A phenylalanine on a surface loop marks this site, with proline, leucine and valine nearby and aspartates along the edges. It belongs to the target, a putative cyclase from Chlorobiaceae, of which the sequence here may be a single domain.

Target sequence: MRVIDLTHTIEPGMPVYPGTPEPEFQPLATLDKEGFAEQLITLSSHTGTHIDLPAHIFPDRSFPDVFSVEQFTGKGVVMDVRDAAGGVISKELLKPFSALIGSCDFLLLCSGWSDYWGWPDYFRGYPVFSVEAAHWLTGFELKGIGVDMISVDLPDAVDLPVHRKLLGKGIVLIENLTALSSLPDSPFTFCAFPLKIAGAEASPIRAVALVG

Starting design, a 63-residue minibinder: MEKEYTAKELFEKFMRRYHDNFGLSKEAVREILIAEMERRHGVDLSDWDEDDDDDEEYRFRFR

At the start, the binder's first helix lies against the target's Leu100 and its Asp185 to Pro187 loop. The second helix crosses the target's Pro96 and that phenylalanine, Phe97, and reaches Asp80 and Asp83. All structures here are models, and every effect on binding is computed from them rather than measured. Each round alters the baseline, the best design so far, and is compared with it.

## Round 1

What happens on changing the binder's Arg61 to Leu, in a loop with no lasting target contact?

Computed binding goes up, and Leu61 joins the baseline. It makes no lasting contact either, but the binder's Arg17 gains a hydrogen bond to the target's Val78 backbone, and binder Arg63 nears the like-charged target Arg82. Any benefit seems indirect.

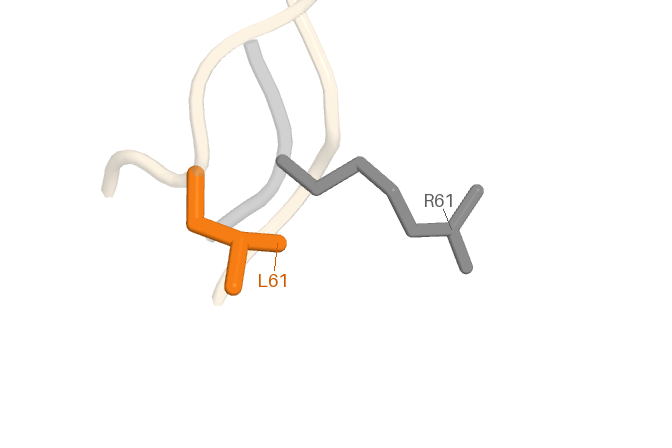
Arg61 to Leu, old side chain gray and new orange, with no target residue (blue in other close-ups) near enough to draw. The close-ups each come from a single predicted structure, whose polar contacts are dashed; some don't hold up in repeat predictions, and the text doesn't count them.

## Round 2

Binder Phe22 rests among the target's Lys75, Val77, Leu100, Ser186 and Pro187. Binder Glu31 touches target Pro96, and binder Arg40 pairs with target Asp80 and Asp83. What follows from Phe22 to Asn, Glu31 to Met and Arg40 to Tyr?

Computed binding goes down sharply, and the baseline stands. No reliable placement emerges. Losing both a hydrophobic ring and a complementary charge could explain this, though their shares are unknown.

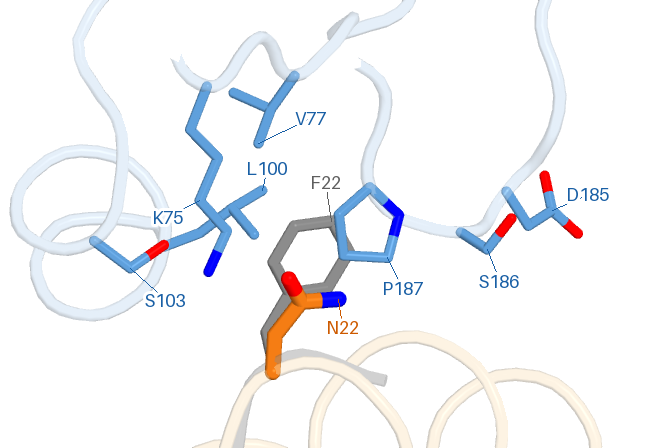
Phe22 to Asn, overlaid on the earlier pose near target Val77, Leu100 and Pro187.

## Round 3

In the binder's first helix, Asp20 has no steady partner, while Asn21 touches the target's Ser186 and Pro187. How do Asp20 to Asn and Asn21 to Gly fare?

The pair is predicted to be harmful and is dropped. The modelled complex is too uncertain for contacts to explain why.

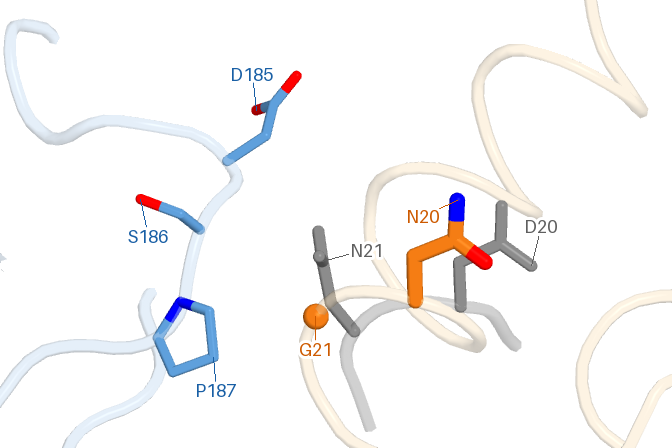
Asn21 to Gly and Asp20 to Asn, beside target Asp185, Ser186 and Pro187.

## Round 4

What if the binder's Asn21 to Gly, beside target Ser186 and Pro187, comes with Leu33 to Phe, at a second-helix position off the interface?

Now computed binding goes up, and both changes are kept. Gly21 only grazes the target loop. Binder Tyr18 shifts from target Leu100 to Phe97, binder Phe22 trades target Lys75 for Asp185, and binder Arg17 loses its bond to target Val78. Glycine may let the helix settle differently, but neither change is tested alone here.

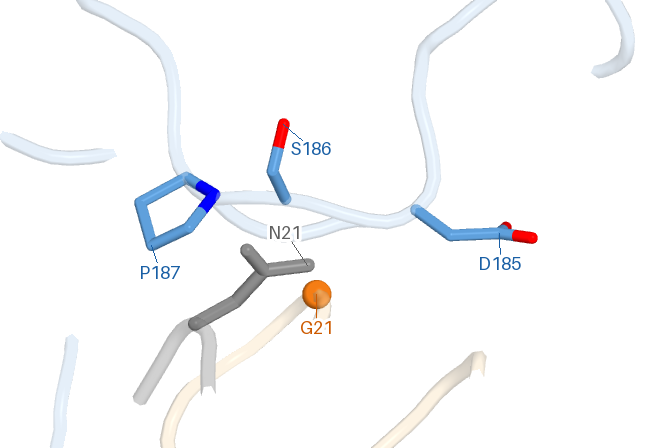
Asn21 to Gly, facing target Asp185, Ser186 and Pro187.

## Round 5

The binder's Ile32, in the second helix, leans on target Phe97, while its helical Arg16 and His41 lack stable contacts. What comes of Arg16 to Glu, Ile32 to Tyr and His41 to Phe?

The set is predicted to be very harmful and is discarded. The binder has no dependable position, perhaps because tyrosine is too bulky for the space against target Phe97.

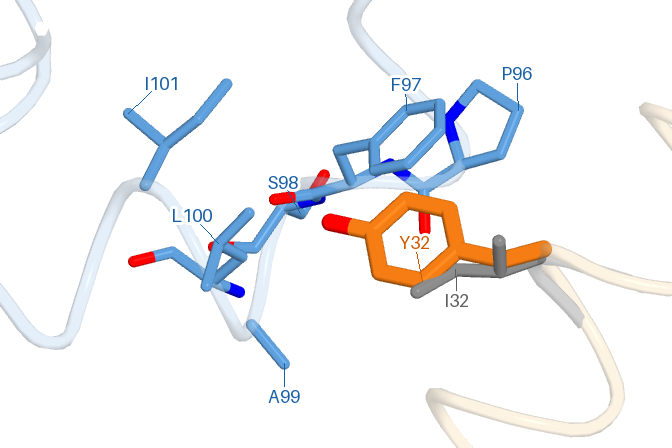
Ile32 to Tyr, overlaid on the earlier pose near target Pro96, Phe97 and Leu100.

## Round 6

Neither Ala7 nor Asp20, in the binder's first helix, keeps contact with the target. Do Ala7 to Arg and Asp20 to Asn matter?

They are predicted to be helpful and carry forward. Both stay off the interface, but binder Phe22 gains a backbone-to-backbone hydrogen bond with target Asp185. That may outweigh the like charges now close together: binder Glu36 with target Asp83, and binder Arg63 with target Arg82. The baseline now includes both changes from round 3, so their effect appears to depend on context.

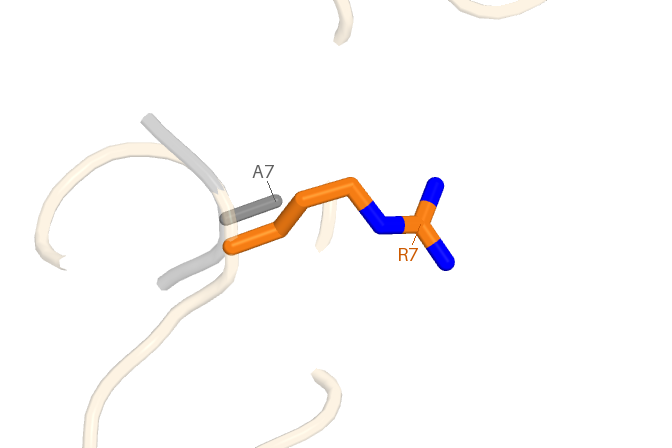
Ala7 to Arg, with no target residue close enough to show.

## Round 7

Binder Gly21 just brushes the target's Asp185 to Pro187 loop. What does Gly21 to Asn, restoring the original residue, do?

Computed binding goes down, so glycine stays. Asn21 touches target Ser186 and hydrogen-bonds to the Asp185 backbone, while binder Arg39 reaches target Leu93 and binder Glu36 leaves target Asp83. However, binder Phe22 loses its backbone bond, suggesting that a side chain at position 21 obstructs the two backbones' approach.

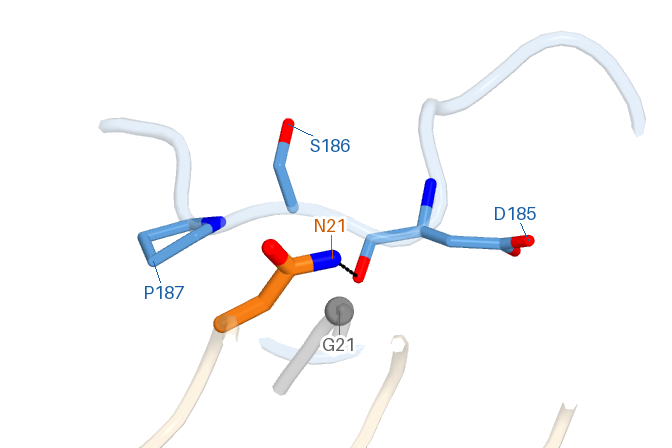
Gly21 to Asn, next to target Asp185, Ser186 and Pro187.

## Round 8

The binder's Glu4, in a strand, and its Arg16 and His41, in helices, have no regular target partners. What about Glu4 to Pro, Arg16 to Glu and His41 to Thr?

Together they raise computed binding and enter the baseline. None gains a partner, although binder Arg39 now lies against target Leu93. The contacts explain little more.

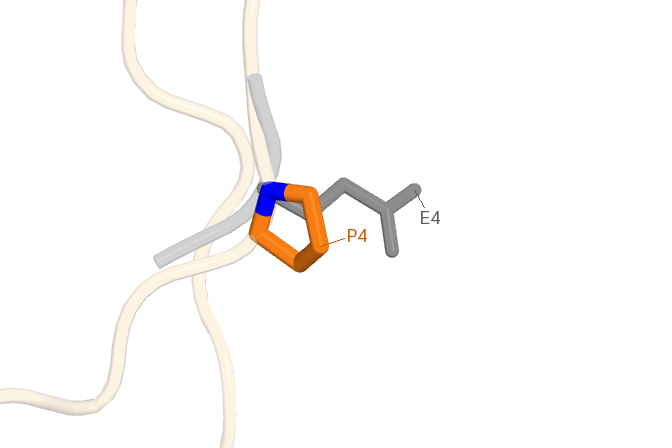
Glu4 to Pro, with no target residue within drawing range.

## Round 9

Binder Arg17 forms a salt bridge with target Asp185, and binder Arg39 forms one with target Asp83 while touching Leu93. How does the design respond to Arg17 to Lys and Arg39 to Asn?

Computed binding falls steeply, and neither is kept. The binder docks differently, with Lys17 pairing with target Asp156 and Asn39 left without steady contact. Lysine lacks arginine's broad hydrogen-bonding group and asparagine is short and neutral, so either could undo the original anchoring.

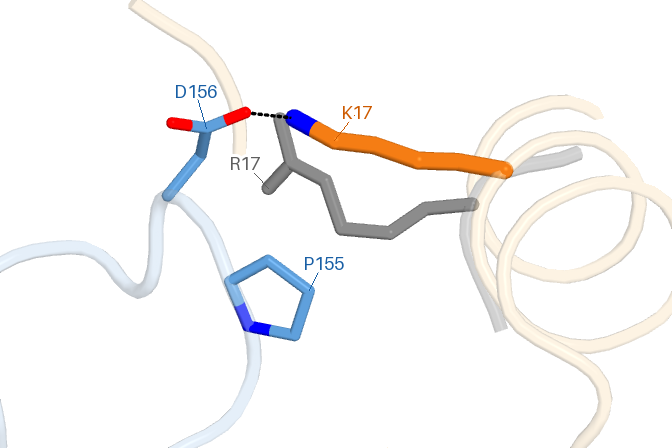
Arg17 to Lys, with the old binder overlaid on the new pose near target Pro155 and Asp156.

## Round 10

Binder Ile32 sits against target Phe97. What is the effect of Ile32 to Met alone?

It is predicted to be very harmful, and isoleucine remains. Met32 touches target Phe97 and Ala99, and the binder's Phe14, Tyr18 and Arg39 add contacts with the target's Phe97, Leu100 and Pro96, respectively. These gains do not explain the loss. Possibly the stiffer, branched isoleucine fits more precisely than flexible methionine.

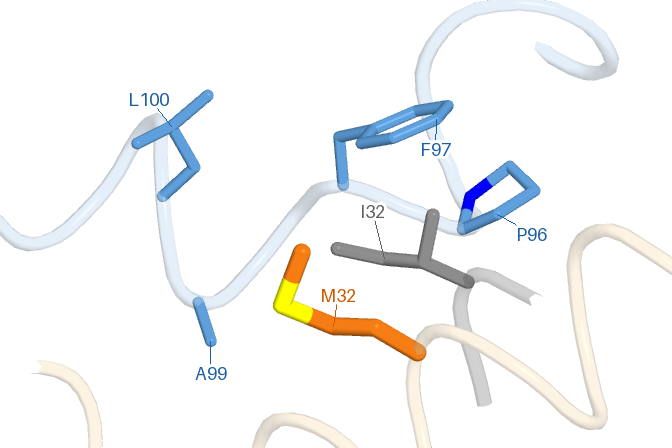
Ile32 to Met, among target Pro96, Phe97, Ala99 and Leu100.

## Round 11

With binder Gly21 skimming the target's Asp185 to Pro187 loop, how does Gly21 to Thr turn out?

Computed binding goes far down, leaving the baseline as it is. Thr21 meets target Ser186, but the backbone bond between binder Phe22 and target Asp185 disappears. Asparagine costs the same bond, which suggests there is little room for a side chain here.

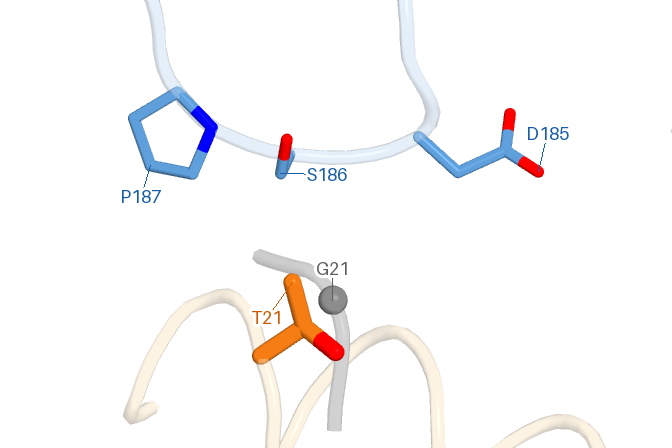
Gly21 to Thr, alongside target Asp185, Ser186 and Pro187.

## Round 12

Leu24, in the loop between the binder's helices, touches the target's Ala99 and Leu100. What does Leu24 to Trp bring?

A large drop in computed binding follows, and the change is rejected. The binder adopts another pose, with Trp24 against target residues including Gly86, Val128 and Leu154 and hydrogen-bonded to the Tyr126 backbone. The large ring probably cannot fit where leucine does.

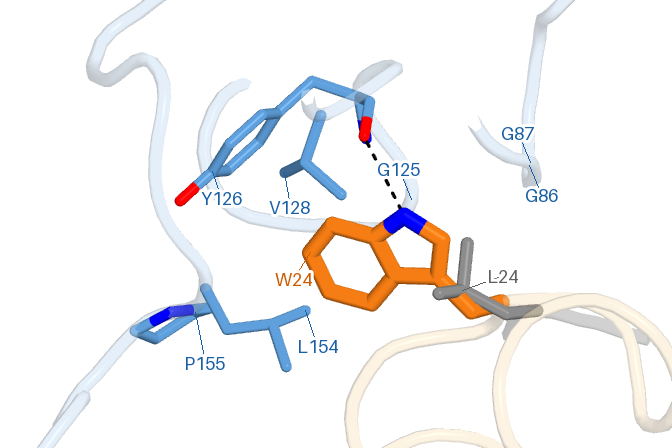
Leu24 to Trp, with the old binder overlaid on the new pose near target Gly86, Tyr126, Val128 and Leu154.

## Round 13

Binder Arg17 pairs with target Asp185, while binder Phe22 bonds to that residue's backbone and covers target Val77, Leu100 and Pro187. What results from Arg17 to Tyr and Phe22 to His?

The pair is predicted to be strongly harmful and is set aside. No convincing pose is found. Removing the charge and putting a smaller, polar ring on a hydrophobic patch are both plausible causes.

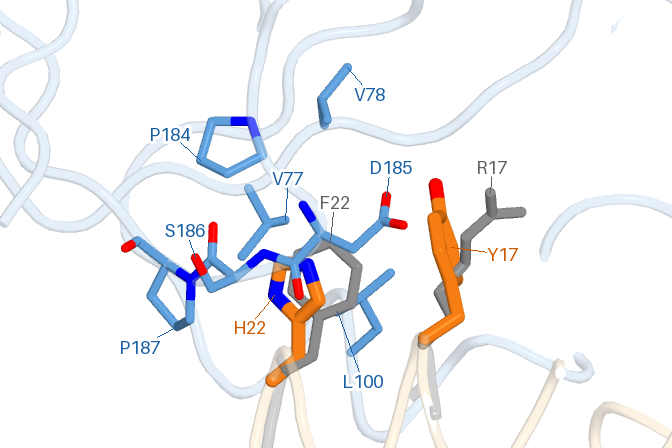
Phe22 to His and Arg17 to Tyr, overlaid on the earlier pose near target Val77, Leu100 and Asp185.

## Round 14

Glu9, in the binder's first helix, has no lasting contact, whereas binder Ile32 meets target Phe97. How do Glu9 to Gln and Ile32 to Tyr perform?

Computed binding drops heavily, and the baseline holds. The binder's placement is unresolved. Tyr32 is shared with round 5, making it the likelier cause, though it is never tested alone.

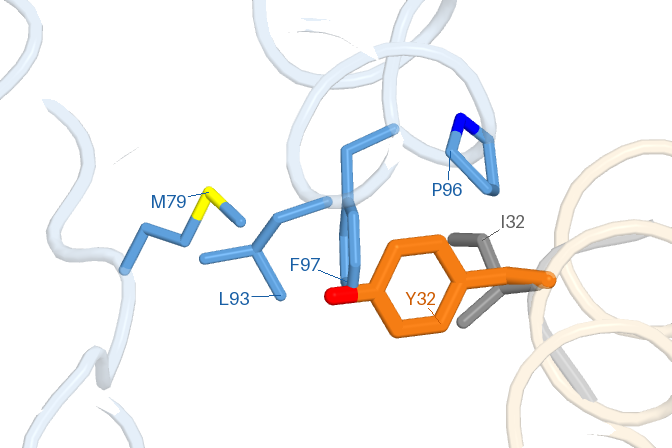
Ile32 to Tyr, overlaid on the earlier pose near target Met79, Leu93, Pro96 and Phe97.

## Round 15

The binder's Arg17, Leu24 and Ala35 meet the target at Asp185, at Ala99 and Leu100, and at Pro96, respectively. What happens with Arg17 to His, Leu24 to Ala and Ala35 to Leu?

These changes send computed binding far down and are not retained. The model gives no trustworthy pose. A lost salt bridge, a gap at position 24 or crowding at position 35 could each contribute.

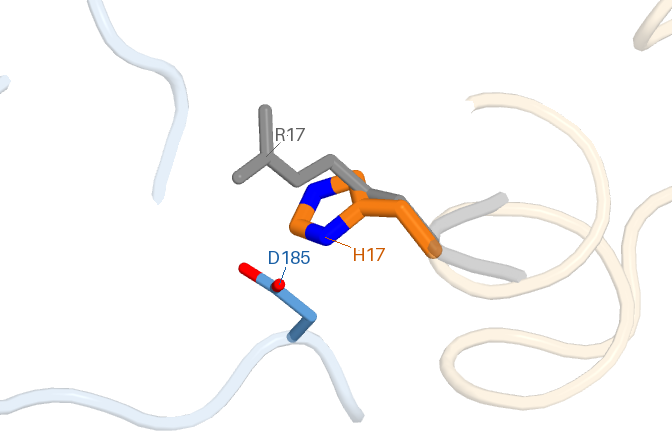
Arg17 to His, overlaid on the earlier pose beside target Asp185.

## Round 16

Binder Phe22 and Leu24 cover the patch around target Leu100, and binder Arg39 engages target Asp83 and Leu93. Where do Phe22 to Asn, Leu24 to Met and Arg39 to Phe lead?

The combination is predicted to be very harmful and is left out. The binder finds no clear seat, plausibly because hydrophobic packing and charge pairing are disrupted together.

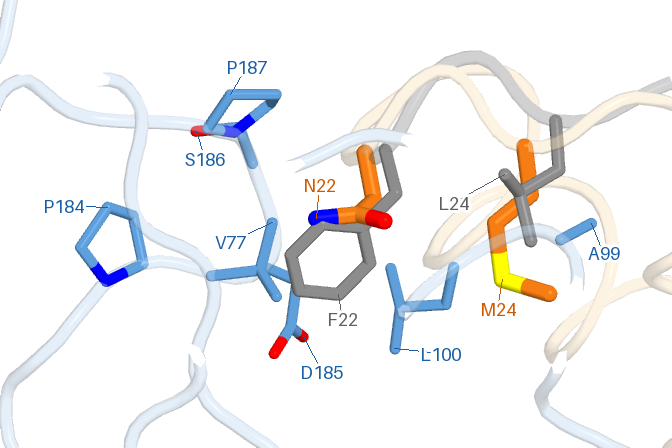
Phe22 to Asn and Leu24 to Met, overlaid on the earlier pose near target Val77, Ala99, Leu100 and Pro187.

## The design and its target

The best design overall is the baseline from round 8: MEKPYTRKELFEKFMERYHNGFGLSKEAVREIFIAEMERRTGVDLSDWDEDDDDDEEYRFLFR

It carries Pro4, Arg7, Glu16, Asn20, Gly21, Phe33, Thr41 and Leu61. Its computed binding is far above the starting design's, and its interface is predicted with confidence.

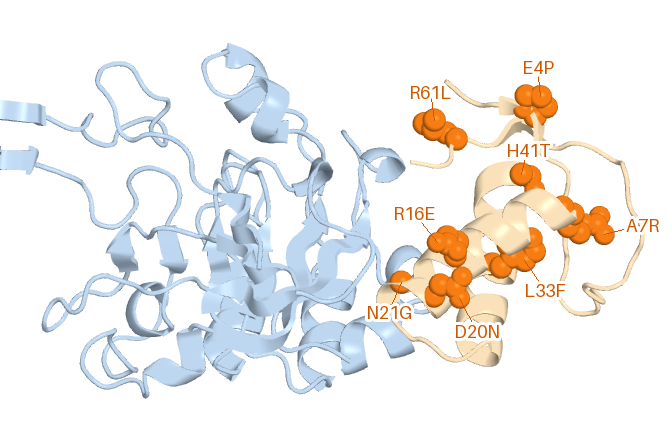
The final complex, with the target pale blue, the binder pale orange and side chains that differ from the start as orange spheres.

The predictions favor a closely fitted hydrophobic center. Binder Phe22 supplies an aromatic ring for target Val77, Leu100 and Pro187, and binder Leu24 a medium aliphatic chain for target Ala99 and Leu100. The binder's Tyr18 and branched Ile32 meet target Phe97, and its small Ala35 meets target Pro96. At the acidic rim, the models favor arginines: binder Arg17 for target Asp185, and binder Arg39 and Arg40 for target Asp83. Glycine is preferred at binder position 21, apparently because it permits the neighboring backbone hydrogen bond.

The evidence is most direct at binder positions 21, 24 and 32, where single changes isolate the effect, while the other preferences rest on grouped changes or modelled contacts. The predictions argue against a side chain at 21, a polar residue at 22, tryptophan at 24, methionine or tyrosine at 32, and loss of the rim arginines. They favor keeping that contact surface intact and varying the positions away from it, where all the retained changes except Gly21 lie.